A binder for this Knr4/Smi1-like domain-containing protein from Pseudonocardiaceae faced a mixed surface: a largely helical site where aromatic and aliphatic side chains lay among polar and charged ones. Covering nonpolar groups releases water favorably, but covering polar ones costs hydrogen bonds that have to be replaced.

Target sequence: MGIGNGQVGALASVLRSQFGTETVVGLLESEIRDVERDQETPLPAEYVDFLTYMGRRAGKFFVGTDIFYPGILGAKRDAFELFDEFRVERLINDSSLVFAIHQGYQIYWMADTLKIDPPVFMYEEGGGRVVKKWDSFSRFLWEEYTRIMN

Starting minibinder, 92 residues: DEATEEAIKLLEEMMDALEKKDWDKMVKVLKKMEEHAKKHAGEEAGNVINAAVNMVLDVMEKDGSTEENADLAKSDAKFLYLVAKILVNYLQ

This is the structural model for those sequences.
């Protein structure tokens, strides 16, 4: 993995500039393999980039969200249980990649993990049948950064 | 200096293109900003600007393919506006 040449890498550069290089920390290859093994699905290339550049820490971005290693391990199992606790139909299946859970009430996933940069979906406890969608993982990251960090 | 004055001019052109929703001009200005950034701030800065170029092109392709000669969807235009603000801060 080289210097940030894509949209995810560009965000890592922005984060390093904003919060300092040492605050944006990626995963080792063996740790990325742990995530793939845990999720039991191929990892989209843009998600692999996220893990590579900032999968352990992303400055103050996503503080308070279970998105980083090793806390993200087990997230798919947690998501299945959370849908049951919410008393809604499970919106994910065995091939879904559950890449973030925010404080036990927002579940984020990608369903088409063979795509390089697949759409992202989110369900929030109490939302009925409403599911939020972003057109791609890289778009999701940039939109969330623009919304939270200004 | 001349580099700083040029950067300010390019940022102003970017914001003007965004306000006028002139997406072709936006891409052209961003490509000039990319070259300027690589020359004066380094390859990493240039790559950040290049990512912004691709974000604009991606949105144009998506919205253009769904509506002939239509403006960008409101959410996409807002997204690009916020990306531009991030670029202004990043380049300062």
């Amino acid at each position: 993995m080289g210097i940030g040449n894509g949209q995810v890498g560009a965000l890592a550069s922005v984060l390093r500039s904003q919060f300092g290089t040492e605050t944006v920390v990626g995963l080792l290859e063996s740790e990325i393999r742990d995530v793939e093994r845990d999720q039991e699905t191929p990892l989209p290339a843009e998600y692999v980039d996220f893990l590579t550049y900032m999968g352990r820490r992303a400055g103050k971005f996503f503080v308070g969200t279970d998105i980083f290693y090793p806390g993200i391990l087990g997230a798919k199992r947690d998501a299945f249980e959370l849908f049951d606790e919410f008393r809604v139909e499970r919106l994910i299946n065995d091939s879904s990649l559950v890449f973030a859970i925010h404080q036990g009430y927002q579940i984020y996933w990608m369903a088409d993990t063979l795509k390089i940069d697949p759409p992202v979906f989110m369900y929030e406890e109490g939302g009925g049948r409403v599911v939020k969608k972003w057109d791609s993982f890289s778009r999701f990251l940039w939109e969330e950064y623009t919304r939270i960090m200004n | 200096d001349e580099a700083t004055e040029e950067a300010i001019k390019l940022l102003e052109e970017m914001m003007d293109a965004l306000e006028k929703k002139d997406w072709d001009k936006m891409v052209k200005v961003l490509k000039k900003m990319e070259e300027h950034a690589k020359k004066h701030a380094g390859e990493e800065a240039g790559n950040v600007i290049n990512a912004a170029v691709n974000m604009v092109l991606d949105v144009m392709e998506k919205d253009g393919s769904t509506e002939e000669n239509a403006d960008l969807a409101k959410s996409d235009a807002k997204f690009l506006y916020l990306v531009a603000k991030i670029l202004v801060n990043y380049l300062q």

The binder met the site with two helices. On helix 3, E44, V48 and A51 lay against the target's N-terminal region, M55 reached target Q7 and W142, and K62 paired with target D135. Helix 4 contributed D76, F79, L82, I86 and Y90. All structures and outcomes here were predicted rather than measured, and real binding may differ.

## Variant 1

The verdict on L82→N/I86→T was improved predicted binding. Binder N82 kept leucine's contact with target T146. The smaller T86 still touched target V14 and W142, but traded Y145 and T146 for a hydrogen bond to N150. Polar groups may have suited this edge of the site. Both changes entered the running best.

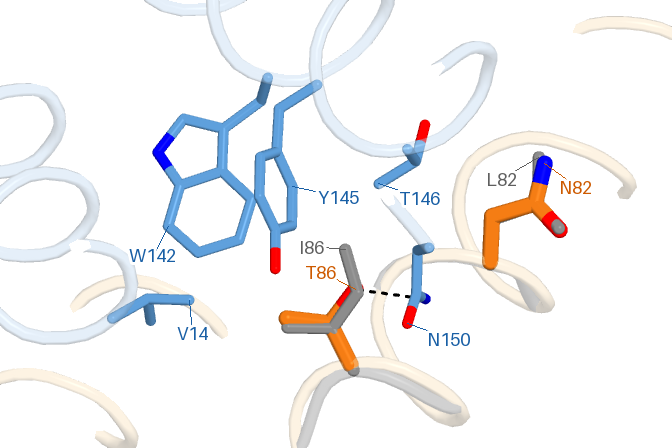
I86→T/L82→N, with old side chains in gray, new ones in orange, and target V14, W142, Y145, T146 and N150 in blue. Only one of the repeated predictions is pictured each time, with dashes for its possible hydrogen bonds; a bond that most other predictions lack is treated as absent in the text.

## Variant 2

For the binder carrying E44→Q/T86→S, modelled association was strongly disfavored relative to the running best. No reliable pose emerged. Glutamine lacked the charge for E44's salt bridge to target R16, and serine offered less surface to target V14 and W142, so either loss could have mattered.

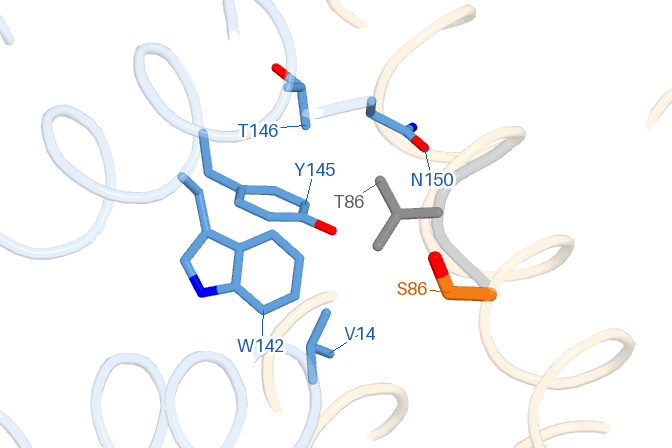
T86→S laid onto the earlier pose, near target V14, W142 and N150.

## Variant 3

E44→S/N47→Q was predicted to render the binder far less potent at binding. Binder position 44 exchanged target S13 and R16 for a hydrogen bond to S17, which Q47 also grazed. The binder shifted, breaking the salt bridge from its K62 to target D135. E44 may have helped position helix 3 in this design.

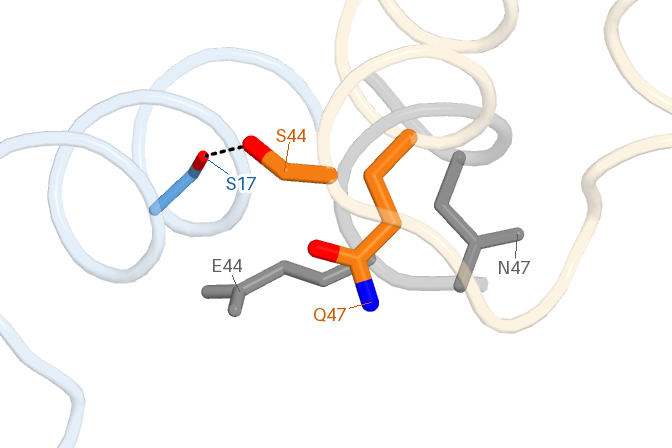
E44→S/N47→Q beside target S17, with the old binder laid onto the new pose.

## Variant 4

Given T86→Y/Y90→H, the model expected greatly diminished binding. It could not place the binder with confidence. Tyrosine may have been too large for the space beside target V14 and W142, while histidine offered less nonpolar surface where binder Y90 had covered target V14 and S17.

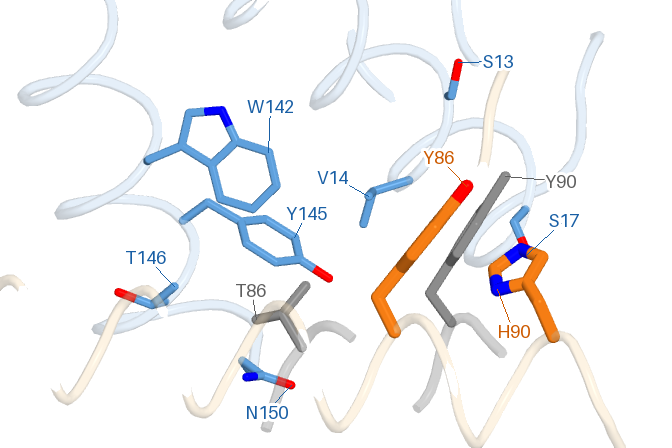
T86→Y/Y90→H laid onto the earlier pose, near target V14, S17, W142 and Y145.

## Variant 5

The computed verdict on D58→P/D76→W/K85→I was a severely impaired binder, with an uncertain pose. Binder D58 had hydrogen-bonded to target Q7 and D76 had paired with target R139, whereas K85 only grazed target N150. Besides removing those polar groups, the changes put a proline in helix 3, possibly distorting it.

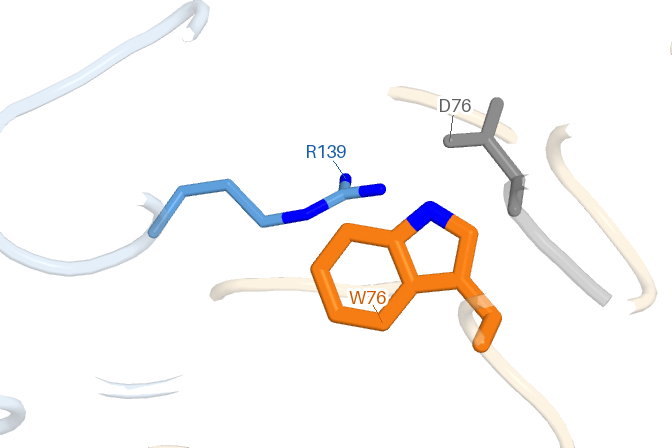
D76→W laid onto the earlier pose, beside target R139.

## Variant 6

With V48→I/F79→Q/Y90→G, predicted association was heavily disfavored, and no dependable pose was found. Binder V48 had rested on target A10, and F79 on target R139, W142 and E143. Losing two aromatic rings from helix 4 seemed a likelier cause than adding one carbon at position 48.

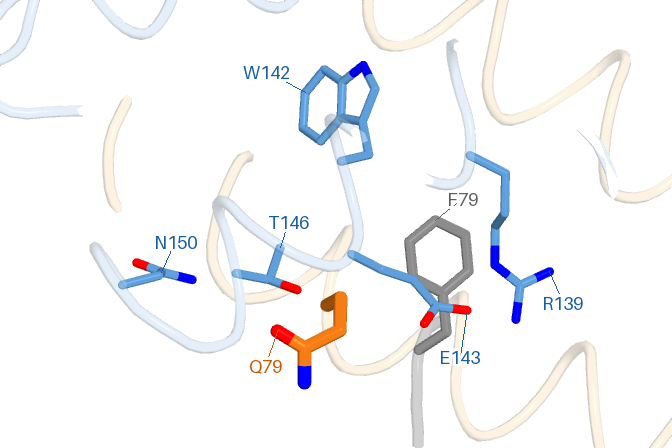
F79→Q laid onto the earlier pose, near target R139, W142 and E143.

## Variant 7

F79→E/T86→Q was expected to make the binder much less potent at binding. Its placement was unresolved. Glutamate may have put a negative charge beside target E143 where a ring had lain, and glutamine a long polar group beside target V14 and W142.

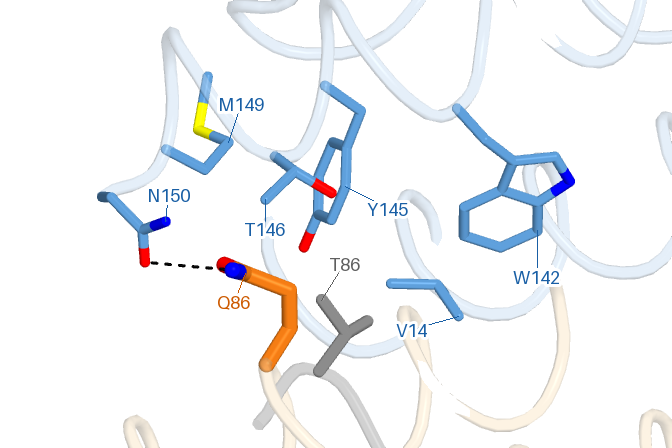
T86→Q among target V14, W142, Y145 and N150.

## Variant 8

Given A51→G/A52→F/T86→I, the model expected improved binding. The restored I86 gave up the hydrogen bond to target N150 and nestled against V14, W142 and Y145. Binder G51 only skimmed target N5, G6 and Q7, but its small size may have let helix 3 settle differently: binder N54 gained a hydrogen bond to the backbone of target N5, while E44 lost its salt bridge and V48 left target A10. Binder F52 made no steady contact. All three changes were carried forward, with none separately creditable.

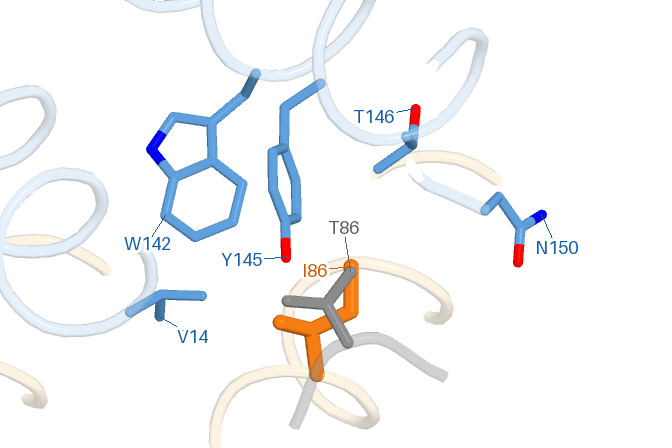
T86→I among target V14, W142, Y145 and N150.

## Variant 9

For M55→Q/V59→E/I86→M, the predicted verdict was a greatly impaired binder. In a shifted pose, binder Q55 left target Q7 and W142 to hydrogen-bond with D117 and S136. Binder E59 sat near the like-charged target D135, and M86 kept only target Y145. Lost nonpolar contact and repulsion may both have contributed.

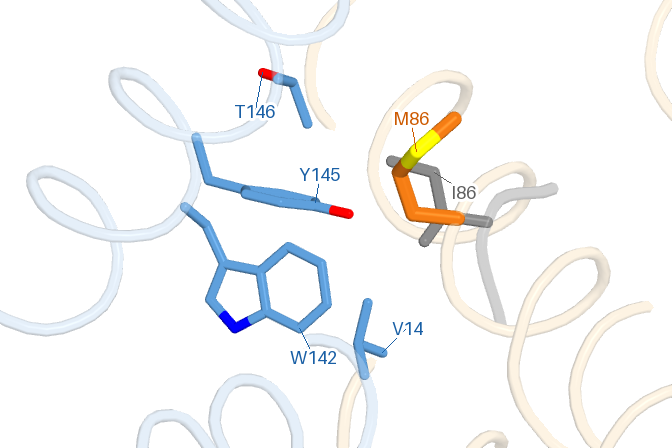
I86→M among target V14, W142, Y145 and T146.

## Variant 10

For the binder carrying N54→Y/V59→A, computed association was far less favorable than for the running best. Neither new helix 3 residue held a steady contact, and the bond to target N5 disappeared. The binder moved, taking M55 off target Q7 and W142, which suggested that N54 or V59 had helped hold the pose.

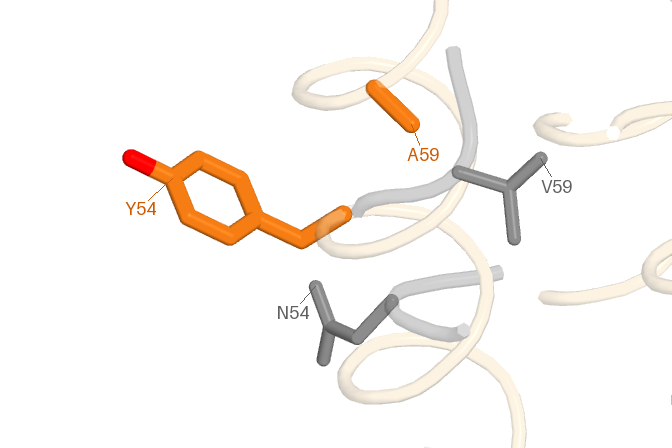
N54→Y/V59→A, with the old binder laid onto the new pose and no target residue near enough to draw.

## Variant 11

N50→D/N54→M/F79→L was predicted to leave the binder less potent at binding. Binder D50 lost a faint contact with target N5, and M54 lay against target N5 and Q7 without asparagine's hydrogen bond. Binder L79 kept all three of phenylalanine's partners, though L87 left target W142. The missing bond or looser packing could explain the decline.

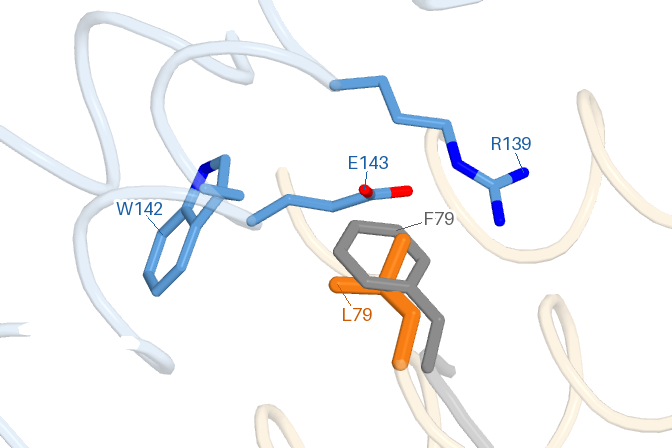
F79→L against target R139, W142 and E143.

## Variant 12

Given M55→Q/L87→M/Y90→K, expected binding fell sharply, and the model settled on no pose. Binder M55 and L87 had both touched target W142, and Y90 had spanned target S13, V14 and S17. An amide and a charged chain were probably poor replacements for methionine and a ring.

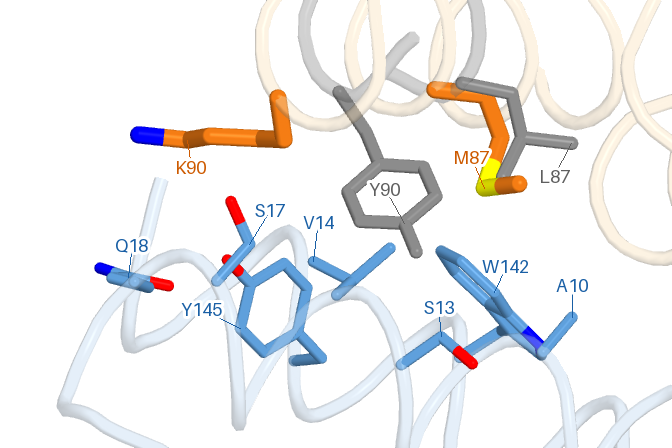
Y90→K/L87→M near target S13, V14, S17 and W142.

## Variant 13

The verdict on M55→Q/K62→R was severely impaired predicted binding. The pose shifted, and binder Q55 again turned to target D117 and S136. Binder R62 kept the positive charge but lost the salt bridge to target D135. The recurrence suggested that position 55 favored a nonpolar side chain, although it was never changed alone.

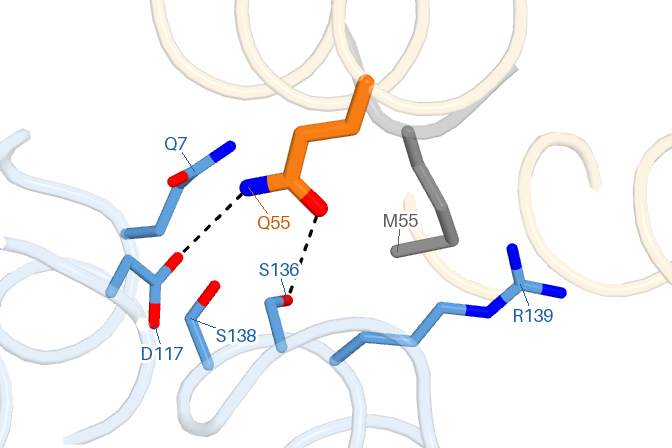
M55→Q near target Q7, D117 and S136, with the old binder laid onto the new pose.

## Variant 14

With N50→F/F79→M/I86→L, modelled association was strongly disfavored. There was no trustworthy pose to explain why. Both helix 4 changes stayed hydrophobic, so shape may have mattered around target W142, but the new ring at binder position 50, previously near target N5, could also have interfered.

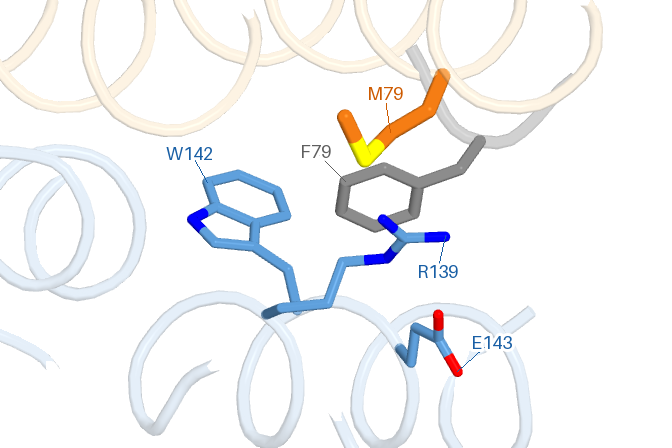
F79→M laid onto the earlier pose, against target R139, W142 and E143.

## Variant 15

K62→V/I86→F/L87→T was computed to render the binder far less potent at binding. Binder V62 touched target D135 without a salt bridge. The bulkier F86 left target V14 and W142, lying on Y145, T146 and M149, while binder T87 scarcely reached W142. Reduced cover of that tryptophan plausibly added to the lost charge pair.

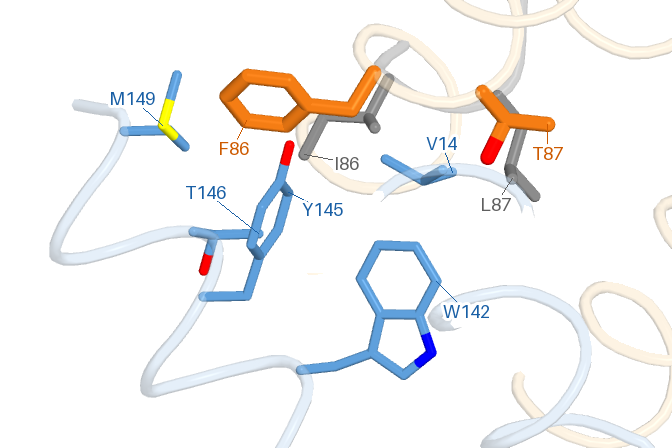
I86→F/L87→T among target V14, W142, Y145, T146 and M149.

## Variant 16

Given G51→P/K62→S/Y90→E, the model expected much weaker binding. Binder P51 pressed on target G6 and Q7, S62 lost target D135, and E90 kept target V14 and made a backbone hydrogen bond with S17. The pose shifted and binder N54 left target N5, perhaps because proline disturbed helix 3.

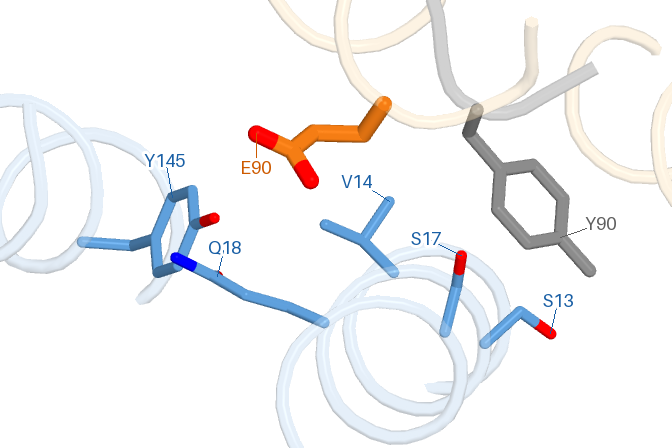
Y90→E near target S13, V14 and S17.

## The resulting design

Variant 8 was the best overall, with far better predicted binding than the start. Its net changes were A51→G/A52→F/L82→N, since position 86 had returned to isoleucine.

Final sequence: DEATEEAIKLLEEMMDALEKKDWDKMVKVLKKMEEHAKKHAGEEAGNVINGFVNMVLDVMEKDGSTEENADLAKSDAKFLYNVAKILVNYLQ

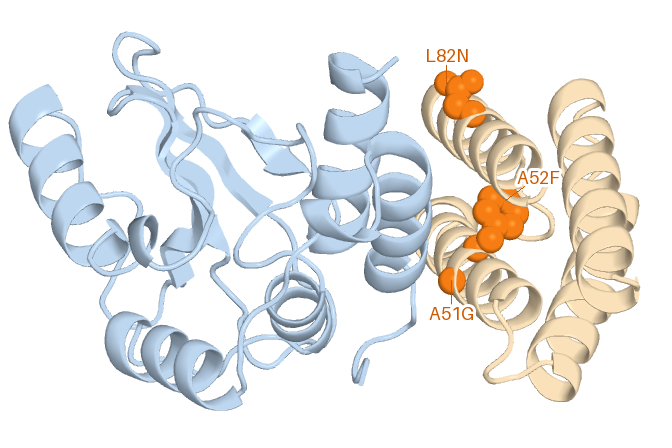
The final complex, with the target pale blue, the binder pale orange and side chains that differ from the start as orange spheres.

Because changes always came in groups, preferences at single positions remained inferences. The predictions favored a nonpolar cluster of binder M55, F79, V83, I86 and L87 around target W142, with the ring of binder Y90 over target S13, V14 and S17. Position 86 fared best with the compact, β-branched isoleucine or threonine, while 51 accepted glycine and 82 a polar amide.

Around that cluster, they favored matched polar partners: binder N54 and D58 hydrogen-bonding to target N5 and Q7, and binder K62 and D76 forming salt bridges with target D135 and R139. They disfavored designs with proline in helix 3, polar replacements at 55 or 79, bulky rings at 86, or loss of the tyrosine at 90.